The target was the RsbT co-antagonist protein RsbRD N-terminal domain-containing protein from Desulfovibrionales.

Target sequence: MELQKFLTDNHHAICAQWAEAIIKTYPEEGAKFFSGSSNQFANPVGHTFRNNVERIYKILLSQADVAECSTDLDGILRIRAVQGFAPSVALSFLPALKEIVRRQLEKAYPAEQPDSMLYDWNTRVDRLTMLGFDLYMNCRELLWKQKANQLYSRTHKLLERANLLKDEEVAG

Starting nanobody (VHH), numbered sequentially along the chain: EVQLVESGGGLVQAGESLRLSCAASGSISDFLFVGWYRQPPGKQREGVAAIMLDGRLIYAESVKGRFAISKANAKNTVYLQMNSLRPEDTAVYYCKVIRKISDYWGQGTQVTVSS

Predicted structure:
């Protein structure tokens, strides 16, 4: 109960740091590109990162199965998959939530032992990380299938152009 | 690199409709964002409508119910259907996409709505 109140009362600060953990995985020009305005038209990708981590955080605070985070988590991870991040980098913001919360607790309650308070929370974040791995791998598999199909189609088109007279002769 | 070519603009009367097209060239449409913006005479560019990577549709309040954004991934084309046009919709309309960490803009197409 005390941890639940802390997480609820500090959700803006924690979610801001959590979104920043995503943004910090980009090189400097990318980090600047996504750090700007919260306006959806001005900064749609940064808006998605901030919005989706807030929705995921709310689900984590509830008694709901972490699988309920799938839509919001997929929204972040599709972006990161299309951008081509290695899985360890693309997913790194998920375990980072454990450190963000631990540091916030230590700052607020320096005399207490945060690790004993955080076991169940950290277990939920670990399950979220495993869900993230599954979602990210599915995104990468779909992209590989799309690239393979595109290569096949492009190669087939080139062969078709090279064999155009053969196709006309067969038809004729 | 992504090249964008808008088309479908023109002169129409208030209450009429136009359909804008934005053809993307070059790479595959793994765009993180596709959107339409407009710049009215003497004003700053403003967002009009967009499609996010997850398929969510976004509209500026001033165009909700009148404009509809869509895309055809097979044709690498984004559309903006503009119905019930008003003189205040007069602007240069721009297509924008985001790929990786960069945005790309088209050259714009003029839409003029006379009363």
């Amino acid at each position: 109960m005390e941890l639940q109140k802390f997480l609820t009362d500090n959700h803006h600060a924690i979610c801001a740091q959590w979104a920043e953990a995503i943004i910090k995985t980009y090189p400097e020009e990318g980090a600047k590109f996504f750090s700007g305005s919260s306006n959806q038209f001005a900064n749609p990708v940064g808006h998605t990162f901030r919005n989706n981590v807030e929705r995921i955080y709310k689900i984590l605070l509830s008694q709901a199965d972490v699988a309920e985070c799938s839509t919001d988590l997929d929204g972040i991870l599709r972006i990161r998959a299309v951008q081509g991040f290695a899985p360890s980098v693309a997913l790194s913001f998920l375990p980072a939530l454990k450190e963000i919360v631990r540091r916030q607790l230590e700052k607020a309650y320096p005399a207490e032992q945060p690790d004993s308070m955080l076991y169940d929370w950290n277990t939920r974040v670990d399950r979220l990380t495993m869900l993230g791995f599954d979602l990210y791998m599915n995104c990468r598999e779909l992209l590989w299938k799309q690239k393979a199909n595109q290569l096949y189609s492009r190669t087939h088109k080139l062969l078709e152009r090279a064999n155009l007279l053969k196709d006309e002769e067969v038809a004729g | 690199e992504v090249q964008l070519v808008e088309s479908g603009g023109g002169l129409v009367q208030a209450g009429e409709s136009l359909r804008l097209s934005c053809a993307a060239s070059g790479s595959i449409s793994d765009f993180l964002f596709v959107g339409w913006y407009r710049q009215p005479p003497g004003k700053q560019r403003e967002g009009v409508a967009a499609i996010m990577l997850d398929g969510r549709l976004i509209y500026a309040e001033s165009v909700k119910g009148r404009f509809a954004i869509s895309k055809a991934n097979a044709k690498n084309t984004v559309y903006l259907q503009m119905n019930s046009l008003r003189p205040e919709d007069t602007a240069v309309y721009y297509c924008k996409v985001i790929r990786k960490i960069s945005d790309y803009w088209g050259q714009g197409t003029q839409v003029t709505v006379s009363s």

All structures here are computed models, and the binding outcomes are predictions drawn from them rather than measurements.

## Variant 1: L53E

The CDR2 substitution L53E lowered predicted affinity relative to the starting design. The binder's Leu53 had rested against target Arg78 and Ile79, whereas glutamate left both and touched Val82 instead. A nearby arginine might seem to invite an acid, but no salt bridge formed. The leucine was probably using the hydrocarbon part of that arginine, together with Ile79, as a nonpolar surface that suited a carboxylate poorly. The starting design remained the parent.

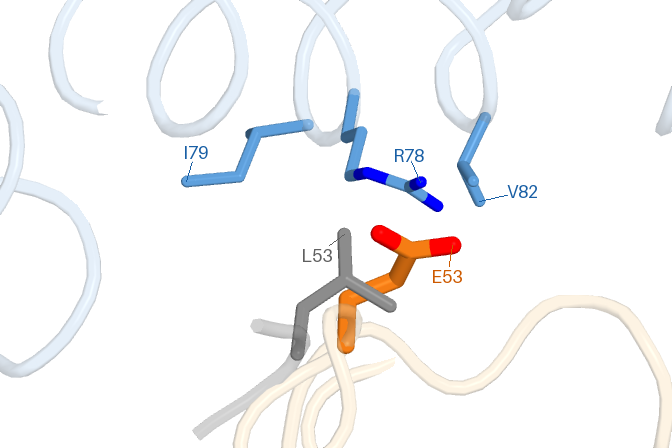
L53E beside target Arg78, Ile79 and Val82, with the old side chain in gray, the new one in orange and target residues in blue. Here and below, any dashes link polar atoms that lie close in one sampled model; the text follows the consensus of the predictions, so the two can differ.

## Variant 2: L32F

L32F, in CDR1, was predicted to destabilize the complex and was dropped. Leu32 of the binder had nestled among target Val45, Ile79, Val82 and Gln83. Phenylalanine lost Val82 while keeping the others, and a new hydrogen bond from binder Ser29 to target Gln146 did not make up the difference. A flat, rigid ring may have fitted this largely aliphatic patch less well than a branched side chain.

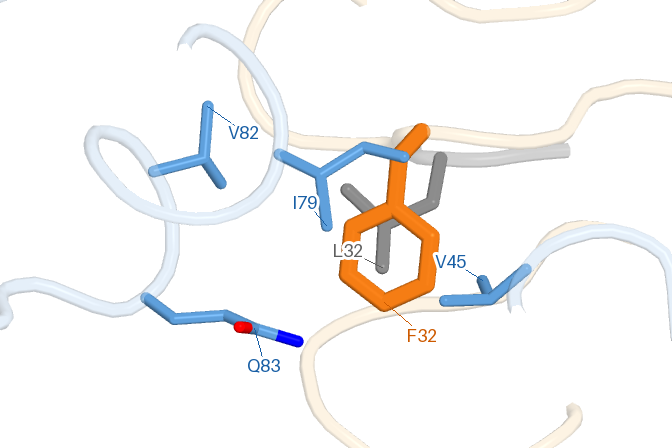
L32F with target Val45, Ile79, Val82 and Gln83.

## Variant 3: M52D

With M52D in CDR2, predicted affinity was about the same as the parent's. Methionine had touched target Pro44, but aspartate found no lasting partner. Elsewhere, binder Asp54 gained a salt bridge to target Arg78, and binder Ile98 lost contact with target Phe33. The gain may have offset the losses, or the methionine may simply have contributed little. The substitution was not kept.

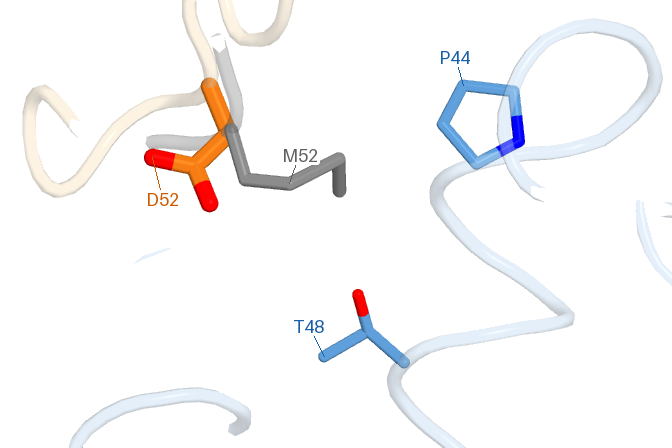
M52D with target Pro44 and Thr48.

## Variant 4: I98W

The variant carrying I98W in CDR3 was inferior to the parent by the computed score. Ile98 had lain against target Phe33, Pro44 and Val45. Tryptophan retained Phe33 and Val45 and reached Phe34, but gave up Pro44, while binder Asp103 lost its own contact with target Phe33. Although the surroundings were hydrophobic, the indole was probably too bulky to enter without disturbing its neighbors. Isoleucine stayed.

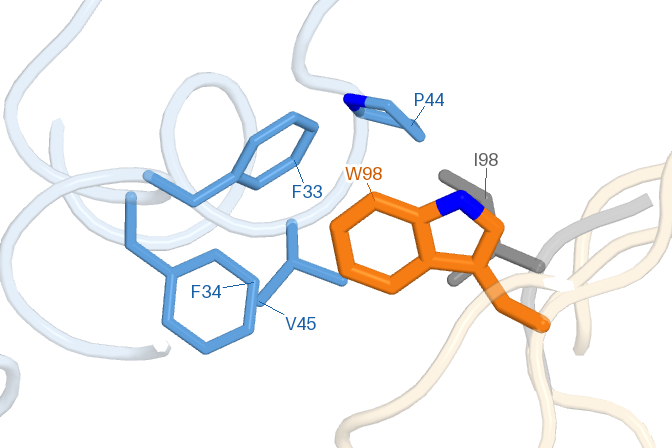
I98W with target Phe33, Phe34, Pro44 and Val45.

## Variant 5: I28N

I28N, in CDR1, left the predicted stability of the complex essentially unchanged. Neither isoleucine nor asparagine made persistent contact with the target, which likely explains why a switch from nonpolar to polar mattered so little. The parent was retained.

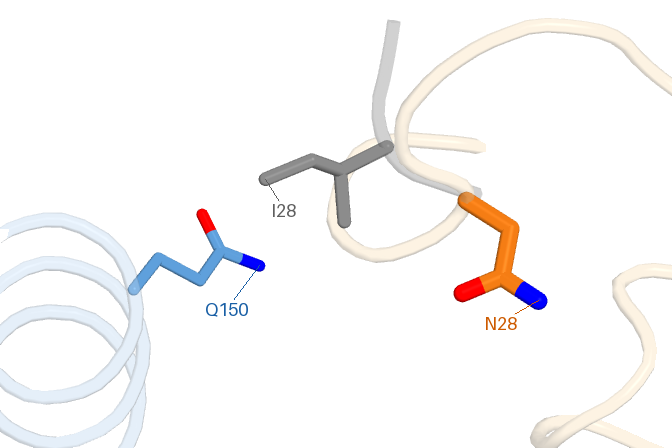
I28N with target Gln150.

## Variant 6: K100G and I101F

Together, the CDR3 substitutions K100G and I101F raised predicted affinity, and this variant became the parent. Lys100 had hydrogen-bonded to target Gln83 through its backbone, while glycine in this model only grazed Phe34 and Gln83. At binder position 101, phenylalanine preserved the isoleucine's contacts with target Tyr26, Glu29, Gly30 and Phe34 and added Pro27.

An aromatic ring is well suited to lying against tyrosine, proline and the exposed backbone at a glycine. The new glycine in the binder may also have let the loop bend to seat that ring. Neither substitution was tested alone, so the gain belonged to the pair.

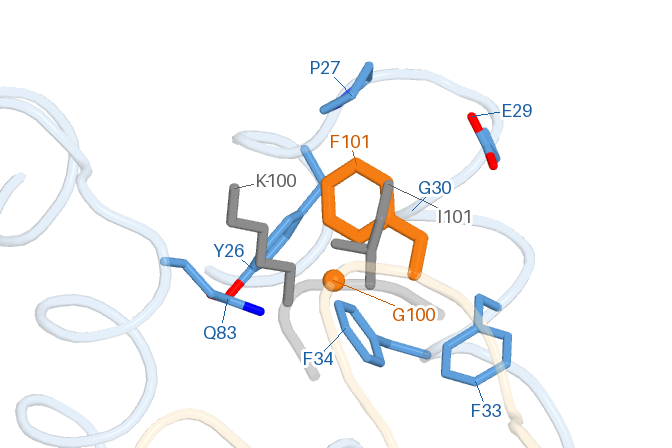
K100G and I101F with target Tyr26, Pro27, Glu29, Gly30, Phe33, Phe34 and Gln83.

## Variant 7: F33W

F33W in CDR1 was predicted to stabilize the complex relative to the new parent, and it was carried forward. The binder's Phe33 had reached only target Pro44. Tryptophan held that contact and extended to Gln40 and Phe41 in the adjoining target loop, although binder Met52 no longer touched Pro44. The larger ring system presumably had room to spread here and covered more of the loop, which outweighed the loss of the methionine contact.

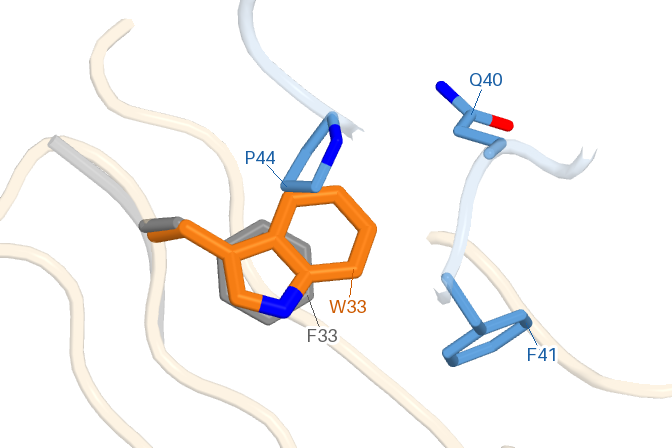
F33W with target Gln40, Phe41 and Pro44.

## Variant 8: I98W

When I98W was introduced into the parent carrying Trp33, Gly100 and Phe101, predicted affinity was far lower. Ile98 had contacted target Phe33 and Pro44, and tryptophan kept both and added Phe34. Binder Phe101, however, lost its contact with target Glu29.

That modest exchange did not by itself explain so large a drop. Crowding of CDR3 was a plausible cause, since tryptophan at this position cost a nearby binder residue a contact in both backgrounds. The parent kept Ile98.

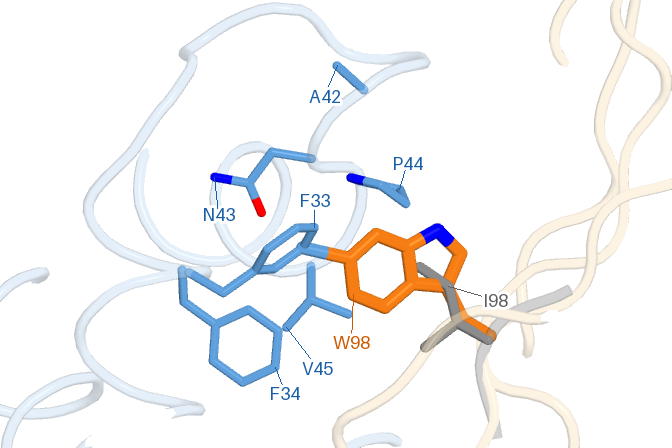
I98W with target Phe33, Phe34, Ala42, Asn43, Pro44 and Val45.

## Variant 9: L32I

L32I gave a variant that was superior by the computed score and replaced the parent. In CDR1, leucine and isoleucine met the same target residues, Ile79, Val82 and Gln83, so the contacts did not account for the gain. Isoleucine branches closer to the backbone and may have fitted the helix surface more snugly. Taken with L32F, the result suggested that shape mattered here among hydrophobic side chains.

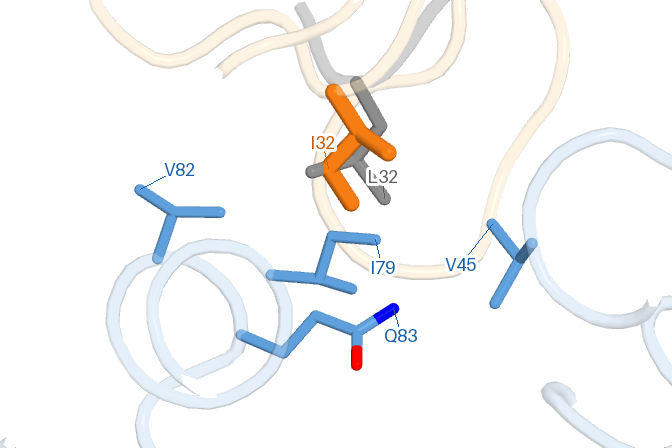
L32I with target Val45, Ile79, Val82 and Gln83.

## Variant 10: W33F and I98P

Combining W33F in CDR1 with I98P in CDR3 was predicted to destabilize the complex severely. Back at phenylalanine, binder position 33 gave up target Gln40 and Phe41 and held only Pro44. Proline kept neither of Ile98's contacts, with target Phe33 and Pro44.

The changes spread further. Binder Leu53 left target Ile79, and the backbone hydrogen bond that Gly100 made to target Gln83 in this parent disappeared. Binder Arg56 also moved away from target Arg55, relieving a like-charge approach without rescuing the variant.

Reversing F33W probably cost something, and proline, which is rigid and lacks a backbone NH, may have distorted CDR3. Their shares could not be separated, and both were discarded.

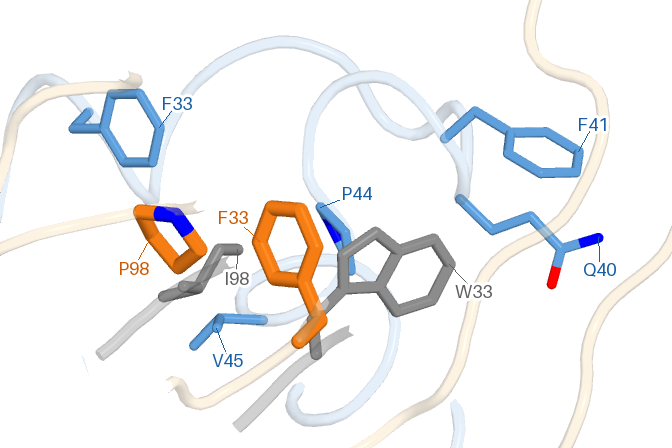
W33F and I98P with target Phe33, Gln40, Phe41, Pro44 and Val45.

## Variant 11: S29E

The CDR1 variant S29E was level with the parent by the computed score and was not adopted. Serine had only brushed target Gln146, and the longer glutamate brushed Gln150 as well. Such glancing contacts with neutral polar side chains apparently offered the added charge little to gain or lose.

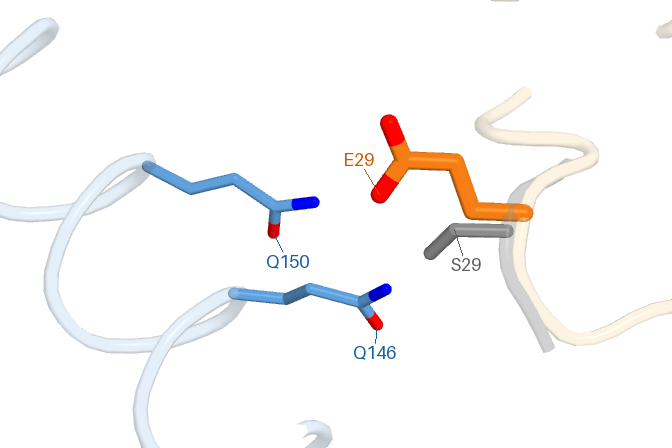
S29E with target Gln146 and Gln150.

## Variant 12: A50D and L53D

Predicted affinity fell sharply with A50D and L53D, both in CDR2. In the parent, Ala50 had sat just within reach of target Phe41, and Leu53 had covered Arg78, Ile79 and Val82. The variant could not be placed reliably on the target, so no new contacts could be assigned.

Putting carboxylates against two largely nonpolar surfaces would be expected to carry a high cost in lost hydration. That reading agreed with L53E, though it did not show which aspartate mattered more. Neither was kept.

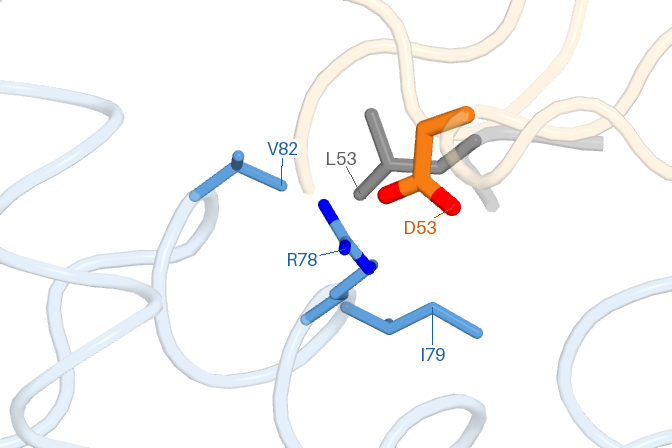
L53D with target Arg78, Ile79 and Val82, the variant being superimposed on the parent's pose.

## Variant 13: S27G and S102M

S27G in CDR1 and S102M in CDR3 together made no appreciable difference to predicted affinity. Binder Ser27 had made faint contact with target Gln150, which glycine lost. Ser102 had skimmed target Lys32 and Phe33, and methionine skimmed only Lys32. Both positions seemed to lie at the rim of the interface, and the parent stood.

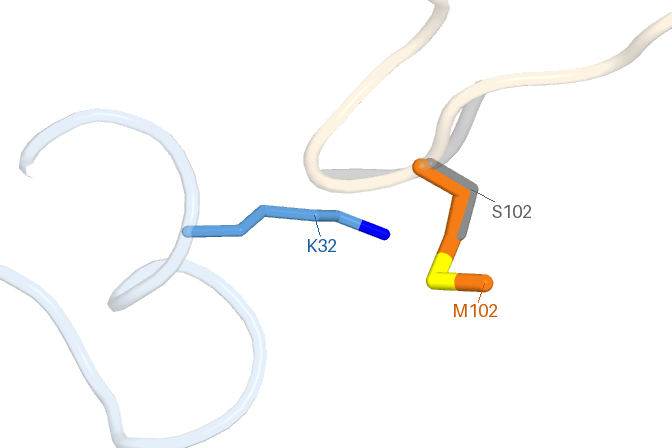
S102M with target Lys32.

## Variant 14: S102L

S102L was predicted neither to stabilize nor to destabilize the complex noticeably. The serine's light contacts with target Lys32 and Phe33 vanished, and leucine made no consistent ones of its own. As with methionine, a larger hydrophobic side chain at this CDR3 position apparently found no surface to bury. Serine was retained.

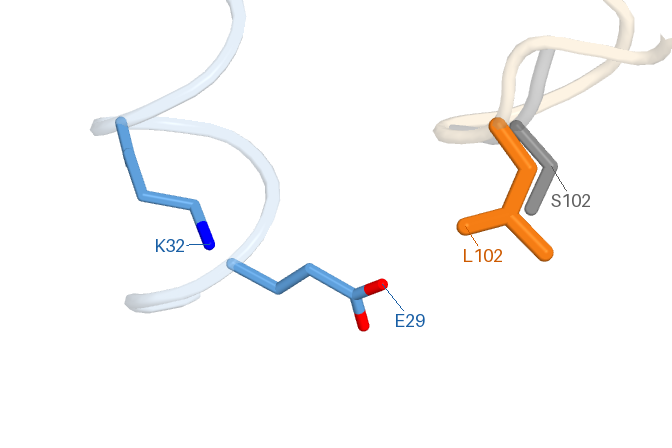
S102L with target Glu29 and Lys32.

## Variant 15: D30G and R99H

The variant with D30G in CDR1 and R99H in CDR3 roughly matched the parent in predicted affinity. Binder Asp30 had leaned on target Val82, which glycine scarcely reached. Neither arginine nor histidine at position 99 engaged the target in a sustained way. Unless the substitutions cancelled each other, neither charged side chain was contributing much. The pair was not carried forward.

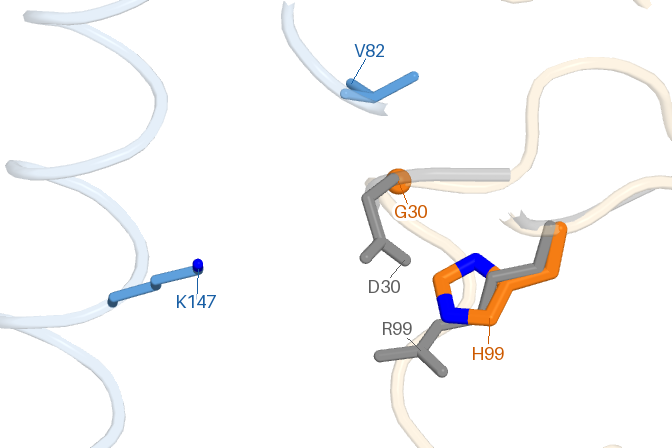
D30G and R99H with target Val82 and Lys147.

## Variant 16: I98N

By the computed score, I98N in CDR3 was inferior to the parent. Where isoleucine had fitted against target Phe33 and Pro44, asparagine made only marginal contact with Phe33. Binder Ile32 also lost target Val82, and Trp33 lost Gln40 and Phe41.

New contacts appeared, with binder Asp54 meeting target Gly75, Phe101 meeting Phe34, and Arg56 hydrogen-bonding to Thr48, but they did not compensate. A small polar side chain probably left this nonpolar site poorly filled and let the binder shift. Ile98 again stayed.

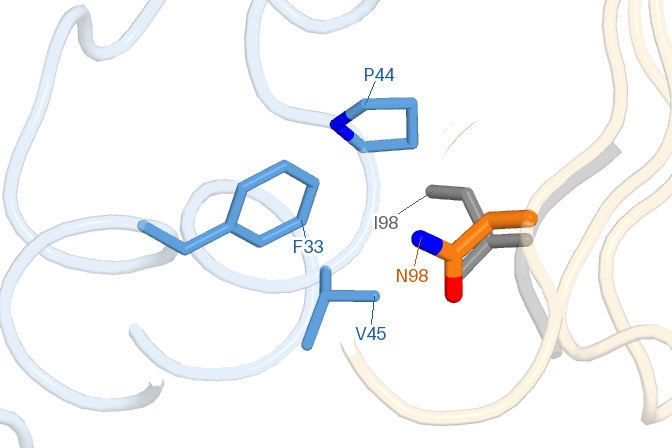
I98N with target Phe33, Pro44 and Val45.

## Variant 17: I58F

For I58F in CDR2, predicted affinity held about steady. Phenylalanine contacted target Gln40 and Phe41 just as isoleucine had, and binder Ala50 settled more firmly against Phe41. This site seemed to accept either an aliphatic or an aromatic side chain, and the substitution was not adopted.

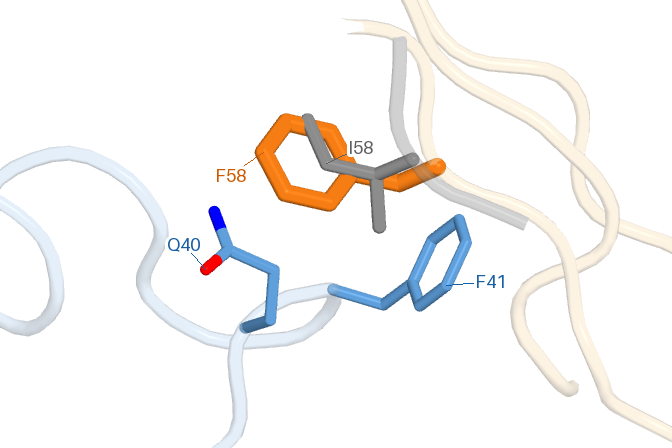
I58F with target Gln40 and Phe41.

## Best design and what the predictions favored

The best design was variant 9, which carried L32I, F33W, K100G and I101F. Its predicted affinity was far higher than that of the starting design, and its interface was modeled with confidence.

Final sequence: EVQLVESGGGLVQAGESLRLSCAASGSISDFIWVGWYRQPPGKQREGVAAIMLDGRLIYAESVKGRFAISKANAKNTVYLQMNSLRPEDTAVYYCKVIRGFSDYWGQGTQVTVSS

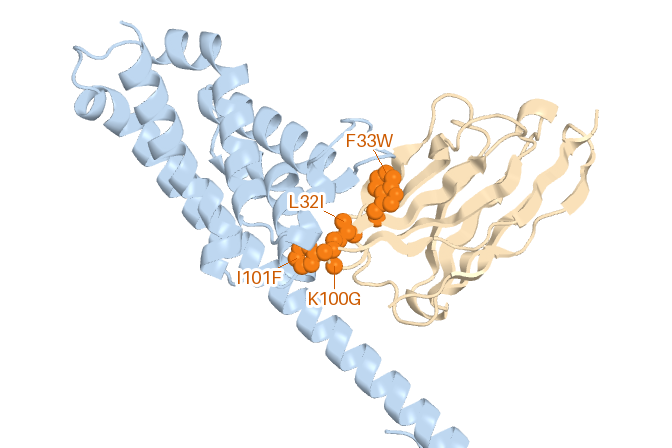
The whole final complex, with the target in pale blue, the binder in pale orange and side chains that differ from the start as orange spheres.

The predictions favored a mostly hydrophobic binding surface, with side chains sized to each site. Against the target helix bearing Arg78, Ile79, Val82 and Gln83, they favored branched aliphatic residues at binder positions 32 and 53. At 32, isoleucine did better than leucine, and phenylalanine did worse.

On the target loop around Gln40 and Phe41, and the adjoining Pro44, they favored a large aromatic, Trp33. Either isoleucine or phenylalanine served beside it at binder position 58. Framework Tyr37, which was never varied, lay against target Phe41 and hydrogen-bonded to its backbone.

In CDR3, the models preferred a medium-sized nonpolar residue, Ile98, against target Phe33 and Pro44, along with the pairing of Gly100 and Phe101. In the final complex, binder Phe101 spanned target Tyr26, Pro27, Glu29, Gly30, Phe33, Gln83 and Phe85. Backbone hydrogen bonds linked Phe101 to target Lys32 and Gly100 to target Gln83.

The substitutions tried at binder positions 27 to 30, 52, 99 and 102 made little predicted difference. The predictions argued against acids on the nonpolar contacts of CDR2, most clearly at 53 despite the nearby target Arg78, and against a ring at 32. They also argued against replacing Ile98 with a bulky or polar residue, and possibly with proline.